# Designing a minibinder against a Kineosporia SMI1/KNR4 family protein

A tryptophan marks the binding site on this SMI1/KNR4 family protein from Kineosporia. It lies in a hydrophobic patch with nearby phenylalanines, flanked by loops rich in aspartate and glycine. All structures and binding outcomes here are computed predictions, not measurements.

Target sequence: MDTMSPSSTTAWREHLGHLRVSPPATEPELREAEDRLGTKLPEELRGLLAFSNGLKGEGLCSTTELRWTRDPAHDLFDAWSSFEEVIELIGKCLVVLDDGDGLFCLIDSTRTAENGEWLAYAWAAGDGEDPRPFPGLSALMKELTAPHHPAGSGRPSS

Starting binder, 90 residues: METPRERRRRLRSEFLGEDGIPMFKRLREEFKEKIKSLPPEEREEEFRRAKWGLFSIYYYQSKRASPELVKELKEEVKRILKELEEVVNE

Co-folded model of the target and the binder:
Amino acid sequence: MDTMSPSSTTAWREHLGHLRVSPPATEPELREAEDRLGTKLPEELRGLLAFSNGLKGEGLCSTTELRWTRDPAHDLFDAWSSFEEVIELIGKCLVVLDDGDGLFCLIDSTRTAENGEWLAYAWAAGDGEDPRPFPGLSALMKELTAPHHPAGSGRPSS
Amino acid sequence: METPRERRRRLRSEFLGEDGIPMFKRLREEFKEKIKSLPPEEREEEFRRAKWGLFSIYYYQSKRASPELVKELKEEVKRILKELEEVVNE
Repeated sequence: MDTMSPSSTTAWREHLGHLRVSPPATEPELREAEDRLGTKLPEELRGLLAFSNGLKGEGLCSTTELRWTRDPAHDLFDAWSSFEEVIELIGKCLVVLDDGDGLFCLIDSTRTAENGEWLAYAWAAGDGEDPRPFPGLSALMKELTAPHHPAGSGRPSS
Repeated sequence: METPRERRRRLRSEFLGEDGIPMFKRLREEFKEKIKSLPPEEREEEFRRAKWGLFSIYYYQSKRASPELVKELKEEVKRILKELEEVVNE
């Protein structure tokens, strides 16, 4: 069930097609995001957005919703700015998913794999877990959309 | 049993159902006791779990707290982390 081969829209549709897909991002939309963010986006993110420009139910950000964690208007940076350890870990990441229920997916522009992809983190902050690293966005998305997602453990009440 | 997303929603509801300062004071004692109960070589990992748990609770509390309360919550988390670190290094 490896659908992360870069060769076909059919692979993305097969893996993600049961979700509420948005219209594909156009090349101008991708370039506008890159201009606004000041960086070229990694190929896996460009490909995902070209398949679906965001995923509303999952919280995948569209080209216009992509933001750095340090964006001054972003609630994420303001909430964490007093905790240096958190900022050192996530402070140069792009937020690519926020599901509204405490799950964030981040990609780190300063930690690039040999294939040019940025290190990705799945951060189930709502579970009290530290961010879990993945070699890239494709590996992360495969984990998140698998039929069985490993349960996180946090420091719960009760 | 429950999905990971259902678990996060339950935990969020629990974290938001209690006032943050009293909750952090209770958790401080629970975390300290747990860390002290472990062999020294296991304490760093338990400290890490407690730390990220506190960050999670703070995150949810901060989304609904007044600016004044947010400042108080931040300071409480910092105090707890300092105490836990001292316990780890005993």

The binder's third helix covers target Trp80, Phe83 and Phe104, its fourth helix meets Ser82 and Phe83, and arginines on its first helix pair with Asp99, Asp101 and Asp127. Each candidate mutates the reference, the best design so far. Mutated residues always belong to the binder, and their contact partners to the target.

Candidate 1. Phe15Met, Phe55Met and Val77Ile change a residue grazing Gly126, an aromatic packed against Trp80, Phe83 and Val86, and a valine touching Phe83. Predicted affinity is lower, and no reliable binding arrangement emerges. The aromatic patch may prefer a flat ring to a flexible methionine, though the mutations cannot be separated.

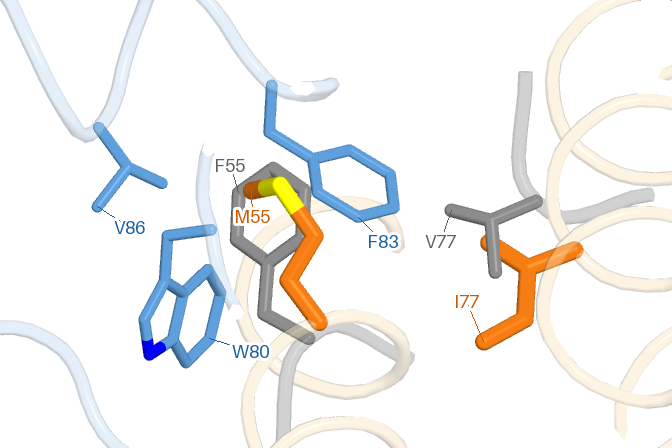
Phe55Met and Val77Ile beside target Trp80, Phe83 and Val86, with old side chains gray, new ones orange and target residues blue. Each close-up shows one of several predicted models, with close polar atoms joined by dashes; the text goes by what most predictions agree on, which may be fewer bonds.

Candidate 2. Phe31Trp lies outside the interface, Phe55Gln changes the ring on Trp80, Phe83 and Val86, and Tyr59Thr changes the one on Trp80 and Phe104. The modelled interaction gets weaker. Placement is uncertain, plausibly because smaller polar side chains cover a hydrophobic surface poorly.

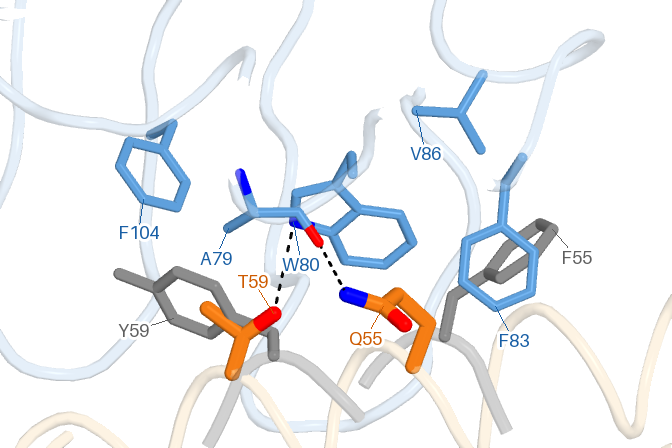
Phe55Gln and Tyr59Thr near target Trp80, Phe83 and Phe104.

Candidate 3. Phe15Asp and Arg49His replace residues that only brush Gly126 and Gly128, while Tyr59Leu replaces the ring against Trp80 and Phe104. Predicted affinity falls, leaving no dependable pose. Adding negative charge and removing positive charge may suit the acidic loops badly.

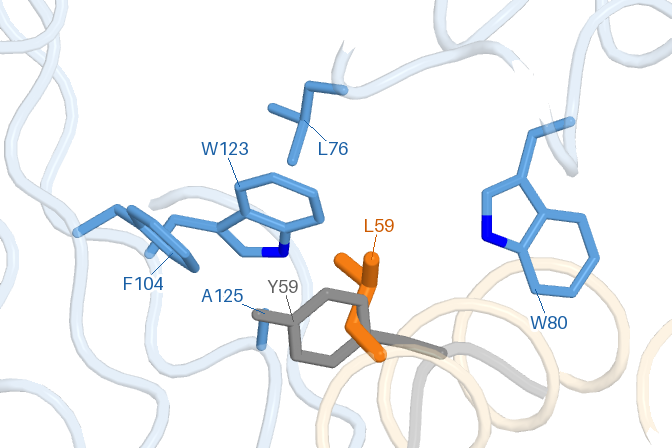
Tyr59Leu near target Leu76, Trp80, Phe104 and Trp123.

Candidate 4. Phe15Leu alters the marginal Gly126 contact, Lys51His the salt bridge to Glu85, and Tyr59Phe the packing on Trp80 and Phe104. The result is a weaker modelled interaction, with unresolved contacts. Histidine, short and mostly neutral, is probably a poorer partner for glutamate.

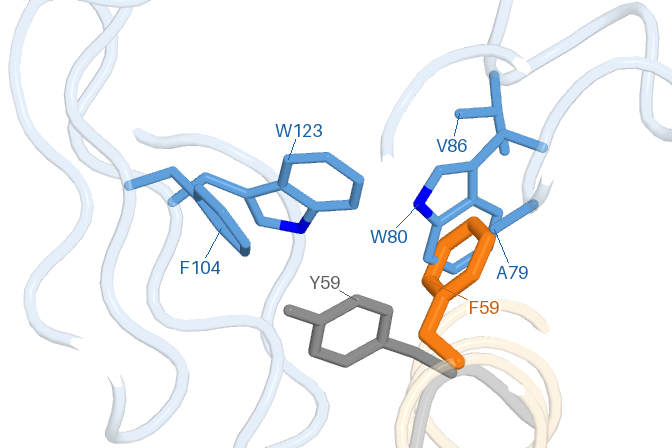
Tyr59Phe, overlaid on the reference pose, near target Trp80 and Phe104.

Candidate 5. Arg7Lys changes a residue that pairs with Asp127 and hydrogen-bonds to the Gly152 backbone. Arg8His changes one that pairs with Asp99 and packs on Leu103 and Asp127, while Phe31Glu is off the interface. Predicted affinity is lower and the docking unreliable. Lost charge at position 8 could matter, as could disturbing the binder's own packing at 31.

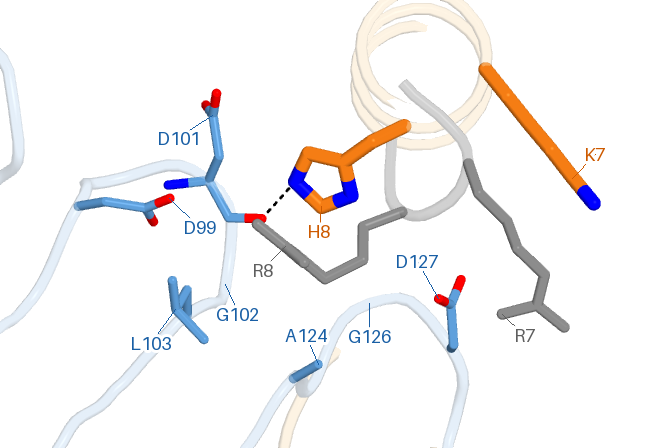
Arg8His and Arg7Lys near target Asp99, Leu103 and Asp127.

Candidate 6. Arg7His changes the partner of Asp127 and Gly152, and Phe31Tyr a noncontacting residue. Tyr58Phe removes a hydroxyl from a residue that bonds to the Ala79 backbone and rests on Phe83. Predicted affinity holds about level, so the reference stays. His7 only grazes Asp127, and Phe58 packs on Ala79 and Phe83. Binder Arg8 gains contact with Ala124, while Tyr60 loses its bond to Gly126. Neither Arg7's salt bridge nor Tyr58's hydroxyl seems essential.

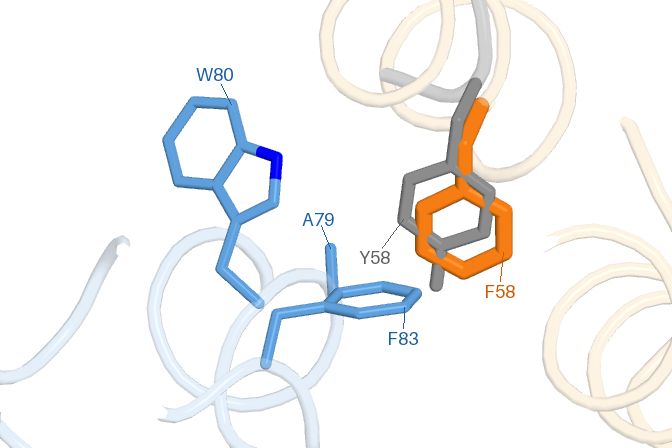
Tyr58Phe beside target Ala79, Trp80 and Phe83.

Candidate 7. Leu11Ala trims a contact with Pro156, Ser56Tyr enlarges a residue bonded to the Ala125 backbone, and Tyr59Trp enlarges the ring on Trp80 and Phe104. The modelled interaction weakens, and the binder finds no clear seat. Crowding is plausible, since serine sits close to the target's main chain.

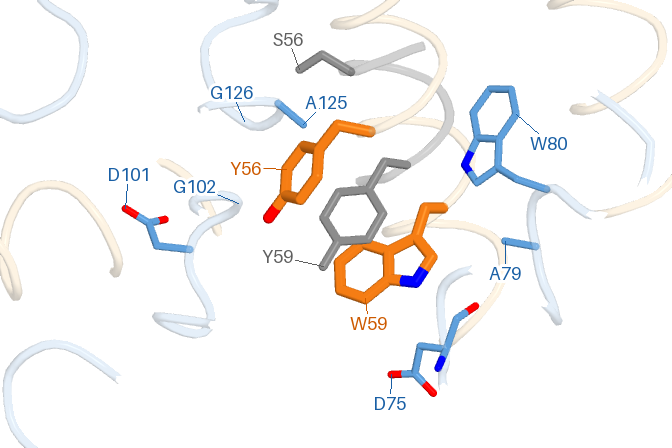
Tyr59Trp and Ser56Tyr near target Trp80, Ala125 and Gly126.

Candidate 8. Glu30Tyr is away from the target, whereas Arg48His and Lys51Asn replace the salt-bridge partners of Asp130 and Glu85. Predicted affinity drops. With no trustworthy pose, the loss of both positive charges is only a likely explanation.

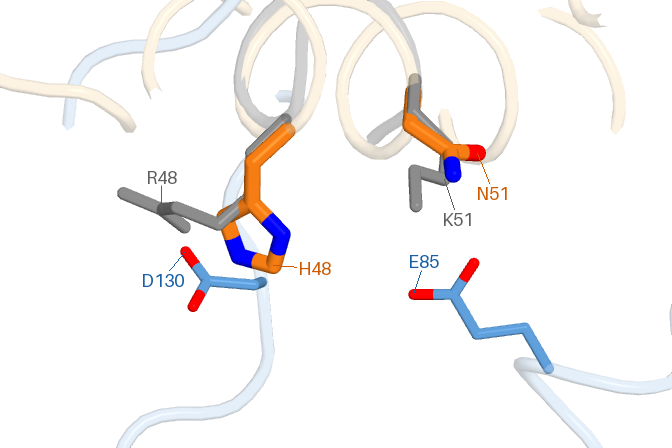
Lys51Asn and Arg48His, overlaid on the reference pose, near target Glu85 and Asp130.

Candidate 9. Arg7Lys and Lys51Arg exchange basic side chains facing Asp127 and Glu85, and Phe15Gln changes the residue skimming Gly126. The modelled interaction is weaker and its geometry uncertain. Charge is preserved, and the known contacts offer no clear explanation.

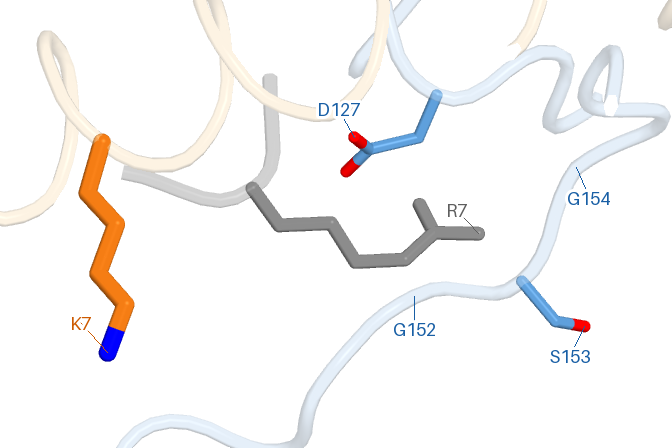
Arg7Lys, overlaid on the reference pose, near target Asp127 and Gly152.

Candidate 10. Arg7Leu and Arg9Lys alter the partners of Asp127 and Asp101, and Tyr59Met the ring on Trp80 and Phe104. Predicted affinity is lower, without a settled pose. Lysine may grip Asp101 less well than arginine, or methionine may fit the patch poorly.

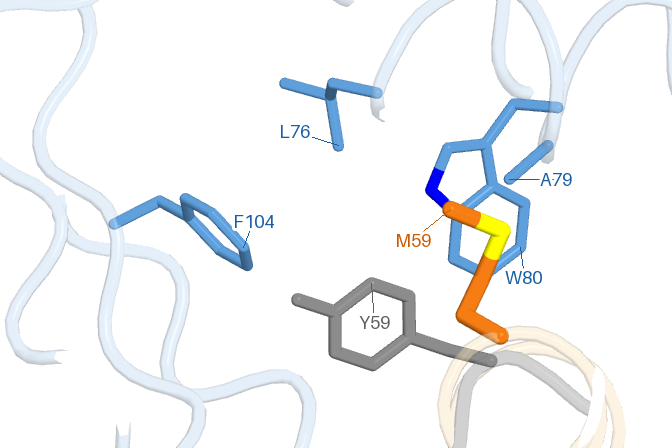
Tyr59Met, overlaid on the reference pose, near target Trp80 and Phe104.

Candidate 11. Tyr58His changes the contact with Ala79 and Phe83, and Arg64Ile a residue with no steady partner. Tyr60Trp changes a ring that lies on Gly102 and Gly126 and bonds to the Asp101 and Gly126 backbones. The modelled interaction gets stronger, and this becomes the reference. Trp60 packs on Asp101, Gly102 and Gly126, keeping the Gly126 bond, while His58 barely reaches Ala79. Binder Arg5 and Lys74 lose hydrogen bonds. Glycines leave the backbone exposed, which may favor a broad indole, although no candidate isolates that mutation.

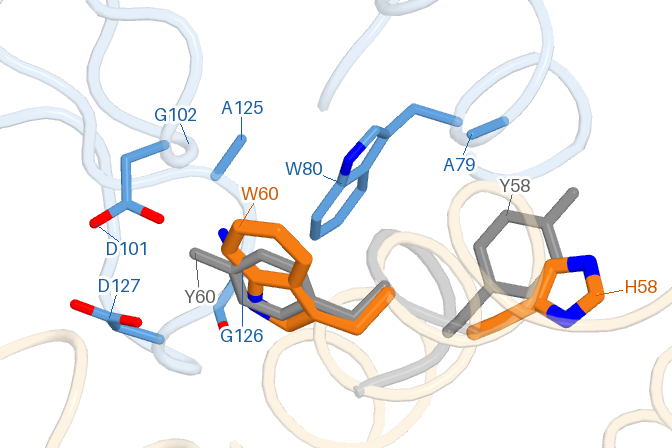
Tyr60Trp and Tyr58His near target Ala79, Asp101, Gly102 and Gly126.

Candidate 12. Arg7Asp changes a residue now just grazing Glu129, Arg8Lys one touching Asp99 and Asp127, and Arg48Lys the partner of Asp130. Predicted affinity is about the same, and the reference stands. The binder shifts: Asp7 makes no steady contact, Lys8 keeps only Asp127, and Lys48 still pairs with Asp130. New packing by binder Lys74 on Ala79 and Lys78 on Ser82 may compensate.

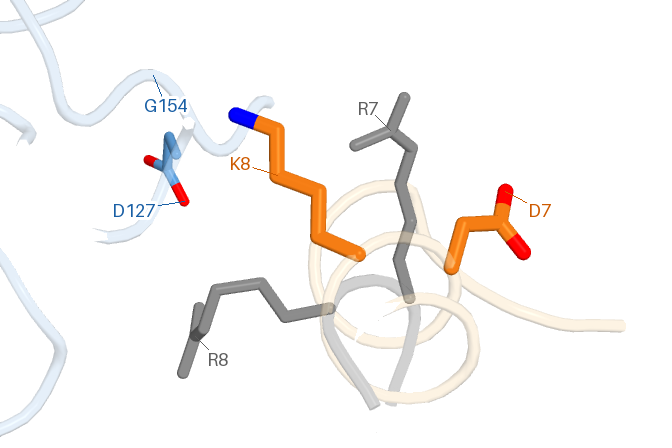
Arg8Lys and Arg7Asp near target Asp127 and Gly154, with the reference overlaid on the new pose.

Candidate 13. Arg8Val replaces the contact with Asp99 and Asp127, Phe55Tyr the ring on Phe83, and Ser56Ile the residue bonded to Ala125. Predicted affinity is far lower, and no credible pose remains. Lost charge, a hydroxyl in the hydrophobic patch and branching near the backbone could each contribute.

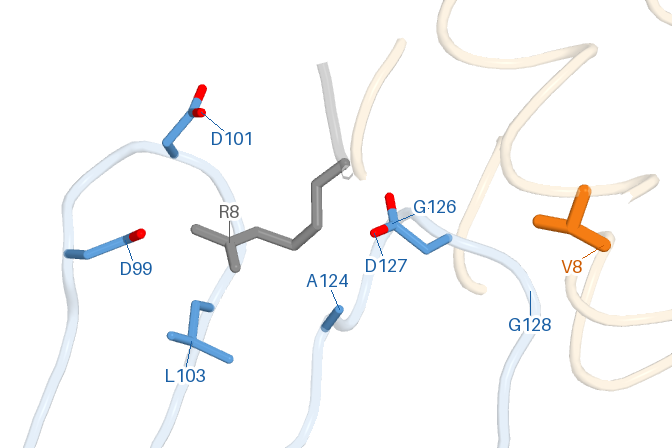
Arg8Val, overlaid on the reference pose, near target Asp99, Asp101 and Asp127.

Candidate 14. Phe15Arg changes a residue now clear of the target, Arg48Lys the partner of Asp130, and Ser56Ala the hydrogen-bond partner of Ala125. The modelled interaction hardly changes, and the mutations are not kept. Lys48 retains the salt bridge, Ala56 packs on Gly126, and binder Lys78 reaches Ser82. Small size seems to matter more at position 56 than the hydroxyl.

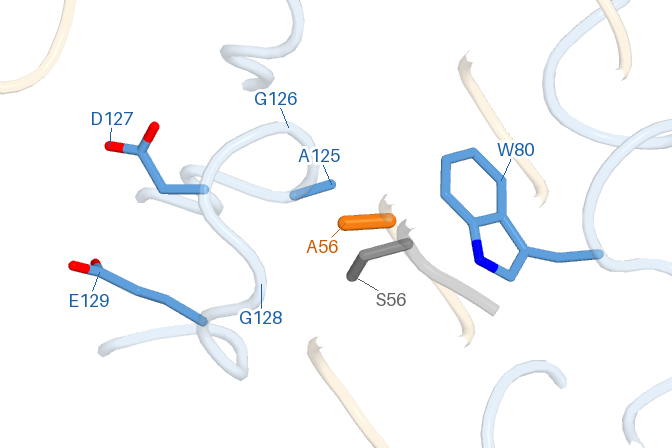
Ser56Ala beside target Ala125, Gly126 and Asp127.

Candidate 15. Lys51Leu alters a residue currently without steady contact, Ser56Lys the one bonded to Ala125, and Trp60Leu the ring over Asp101, Gly102 and Gly126. The modelled interaction gets weaker and the placement doubtful. Lysine may crowd the loop, while leucine offers neither the indole's flat face nor its hydrogen-bond donor.

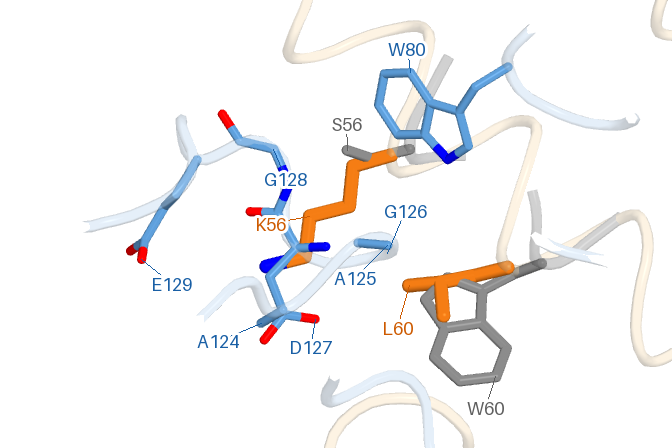
Ser56Lys and Trp60Leu, overlaid on the reference pose, near target Ala125, Gly126 and Asp127.

Candidate 16. Arg5His and Lys63Tyr replace the salt-bridge partners of Asp99 and Asp75. Trp52His shrinks a ring touching Val86, Leu89, Trp123 and the stretch from Glu129 to Pro131. Predicted affinity falls sharply, with no reliable complex. Charge pairing and packing are probably lost together, with little to replace either.

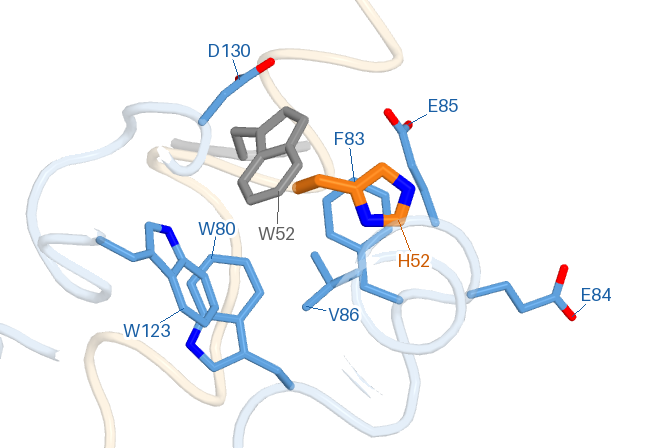
Trp52His, overlaid on the reference pose, near target Val86, Trp123 and Asp130.

Candidate 17. Glu6Arg is outside the interface, Tyr59Leu changes the ring on Ala79, Trp80 and Phe104, and Lys63Gln the partner of Asp75. Predicted affinity stays much the same, as does the reference. In a shifted pose, Leu59 packs on Leu76, Phe104 and Trp123, and Gln63 makes only glancing contacts. Binder Lys51 gains packing on Trp80, while Phe55 leaves Phe83 and Arg8 loses Asp99. Position 59 can apparently manage without a ring in this setting.

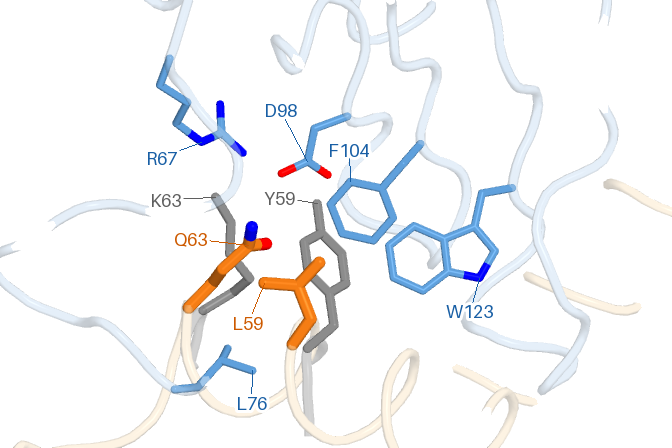
Tyr59Leu and Lys63Gln near target Leu76, Asp98, Phe104 and Trp123, with the reference overlaid on the new pose.

Candidate 18. Phe47Tyr and Val70Leu change residues with no steady target contact, and Trp52Lys replaces the ring spanning Val86, Leu89, Trp123 and Glu129 to Pro131. The modelled interaction gets much stronger, making this the reference. The binder shifts, with Lys52 lying along Asp127 and Gly128 and forming a salt bridge to Glu129. Leu70 reaches Asp78 and Ala79, while Tyr47 stays clear. Binder Arg5 regains its backbone bonds to Gly57 and Asp99, though Arg48 loses Asp130 and Ser56 its bond to Ala125. A long cation on the acidic loop and added packing at position 70 plausibly share the credit.

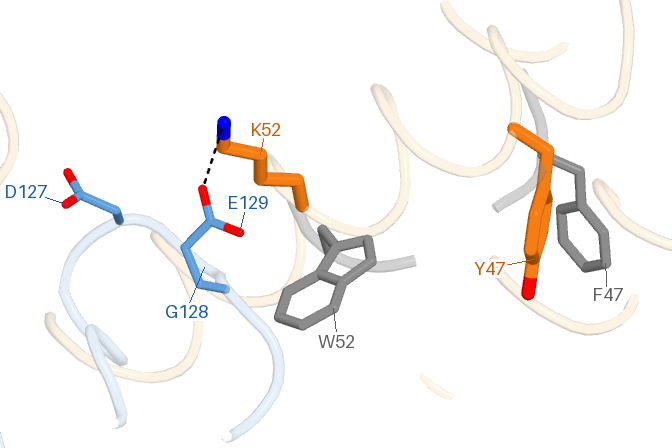
Trp52Lys and Phe47Tyr with target Asp127, Gly128 and Glu129, the previous reference overlaid on the new pose.

The best design overall is candidate 18, carrying Phe47Tyr, Trp52Lys, Tyr58His, Tyr60Trp, Arg64Ile and Val70Leu. Its predicted affinity is far higher than the starting binder's, and its interface is modelled with confidence.

Final sequence: METPRERRRRLRSEFLGEDGIPMFKRLREEFKEKIKSLPPEEREEEYRRAKKGLFSIHYWQSKIASPELLKELKEEVKRILKELEEVVNE

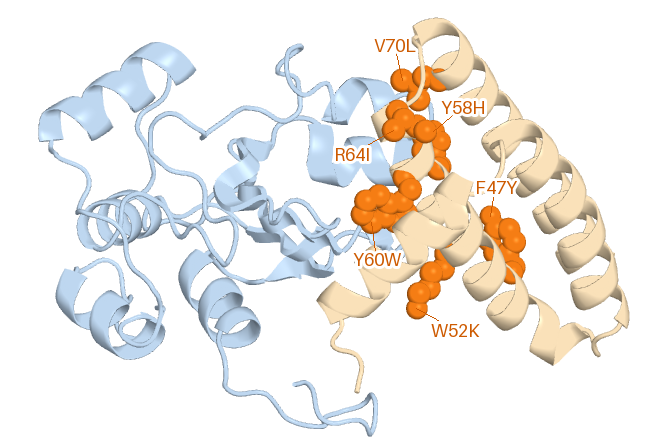
The final complex, with the target pale blue, the binder pale orange and side chains that differ from the start as orange spheres.

The predictions favor a hydrophobic center bordered by positive charge. Binder Phe55 and His58 cover target Trp80 and Phe83, Tyr59 meets Phe104, and Trp60 lies over Gly102 and Gly126. On the fourth helix, Leu70 packs on target Asp78 and Ala79, Lys74 pairs with Asp78, and Val77 and Lys78 rest on Phe83. Binder arginines 5, 8, 9 and 12 engage target Asp99 and Asp101 between them, while Lys51 and Lys52 pair with Glu85 and Glu129. Position 7 is more forgiving.

Although mutations were only tested in groups, the predictions favor keeping phenylalanine at 55, a broad ring at 60 and serine or alanine at 56. They argue against bulk at 56, small polar residues on the aromatic patch, and stripping positive charge from positions 5 and 8.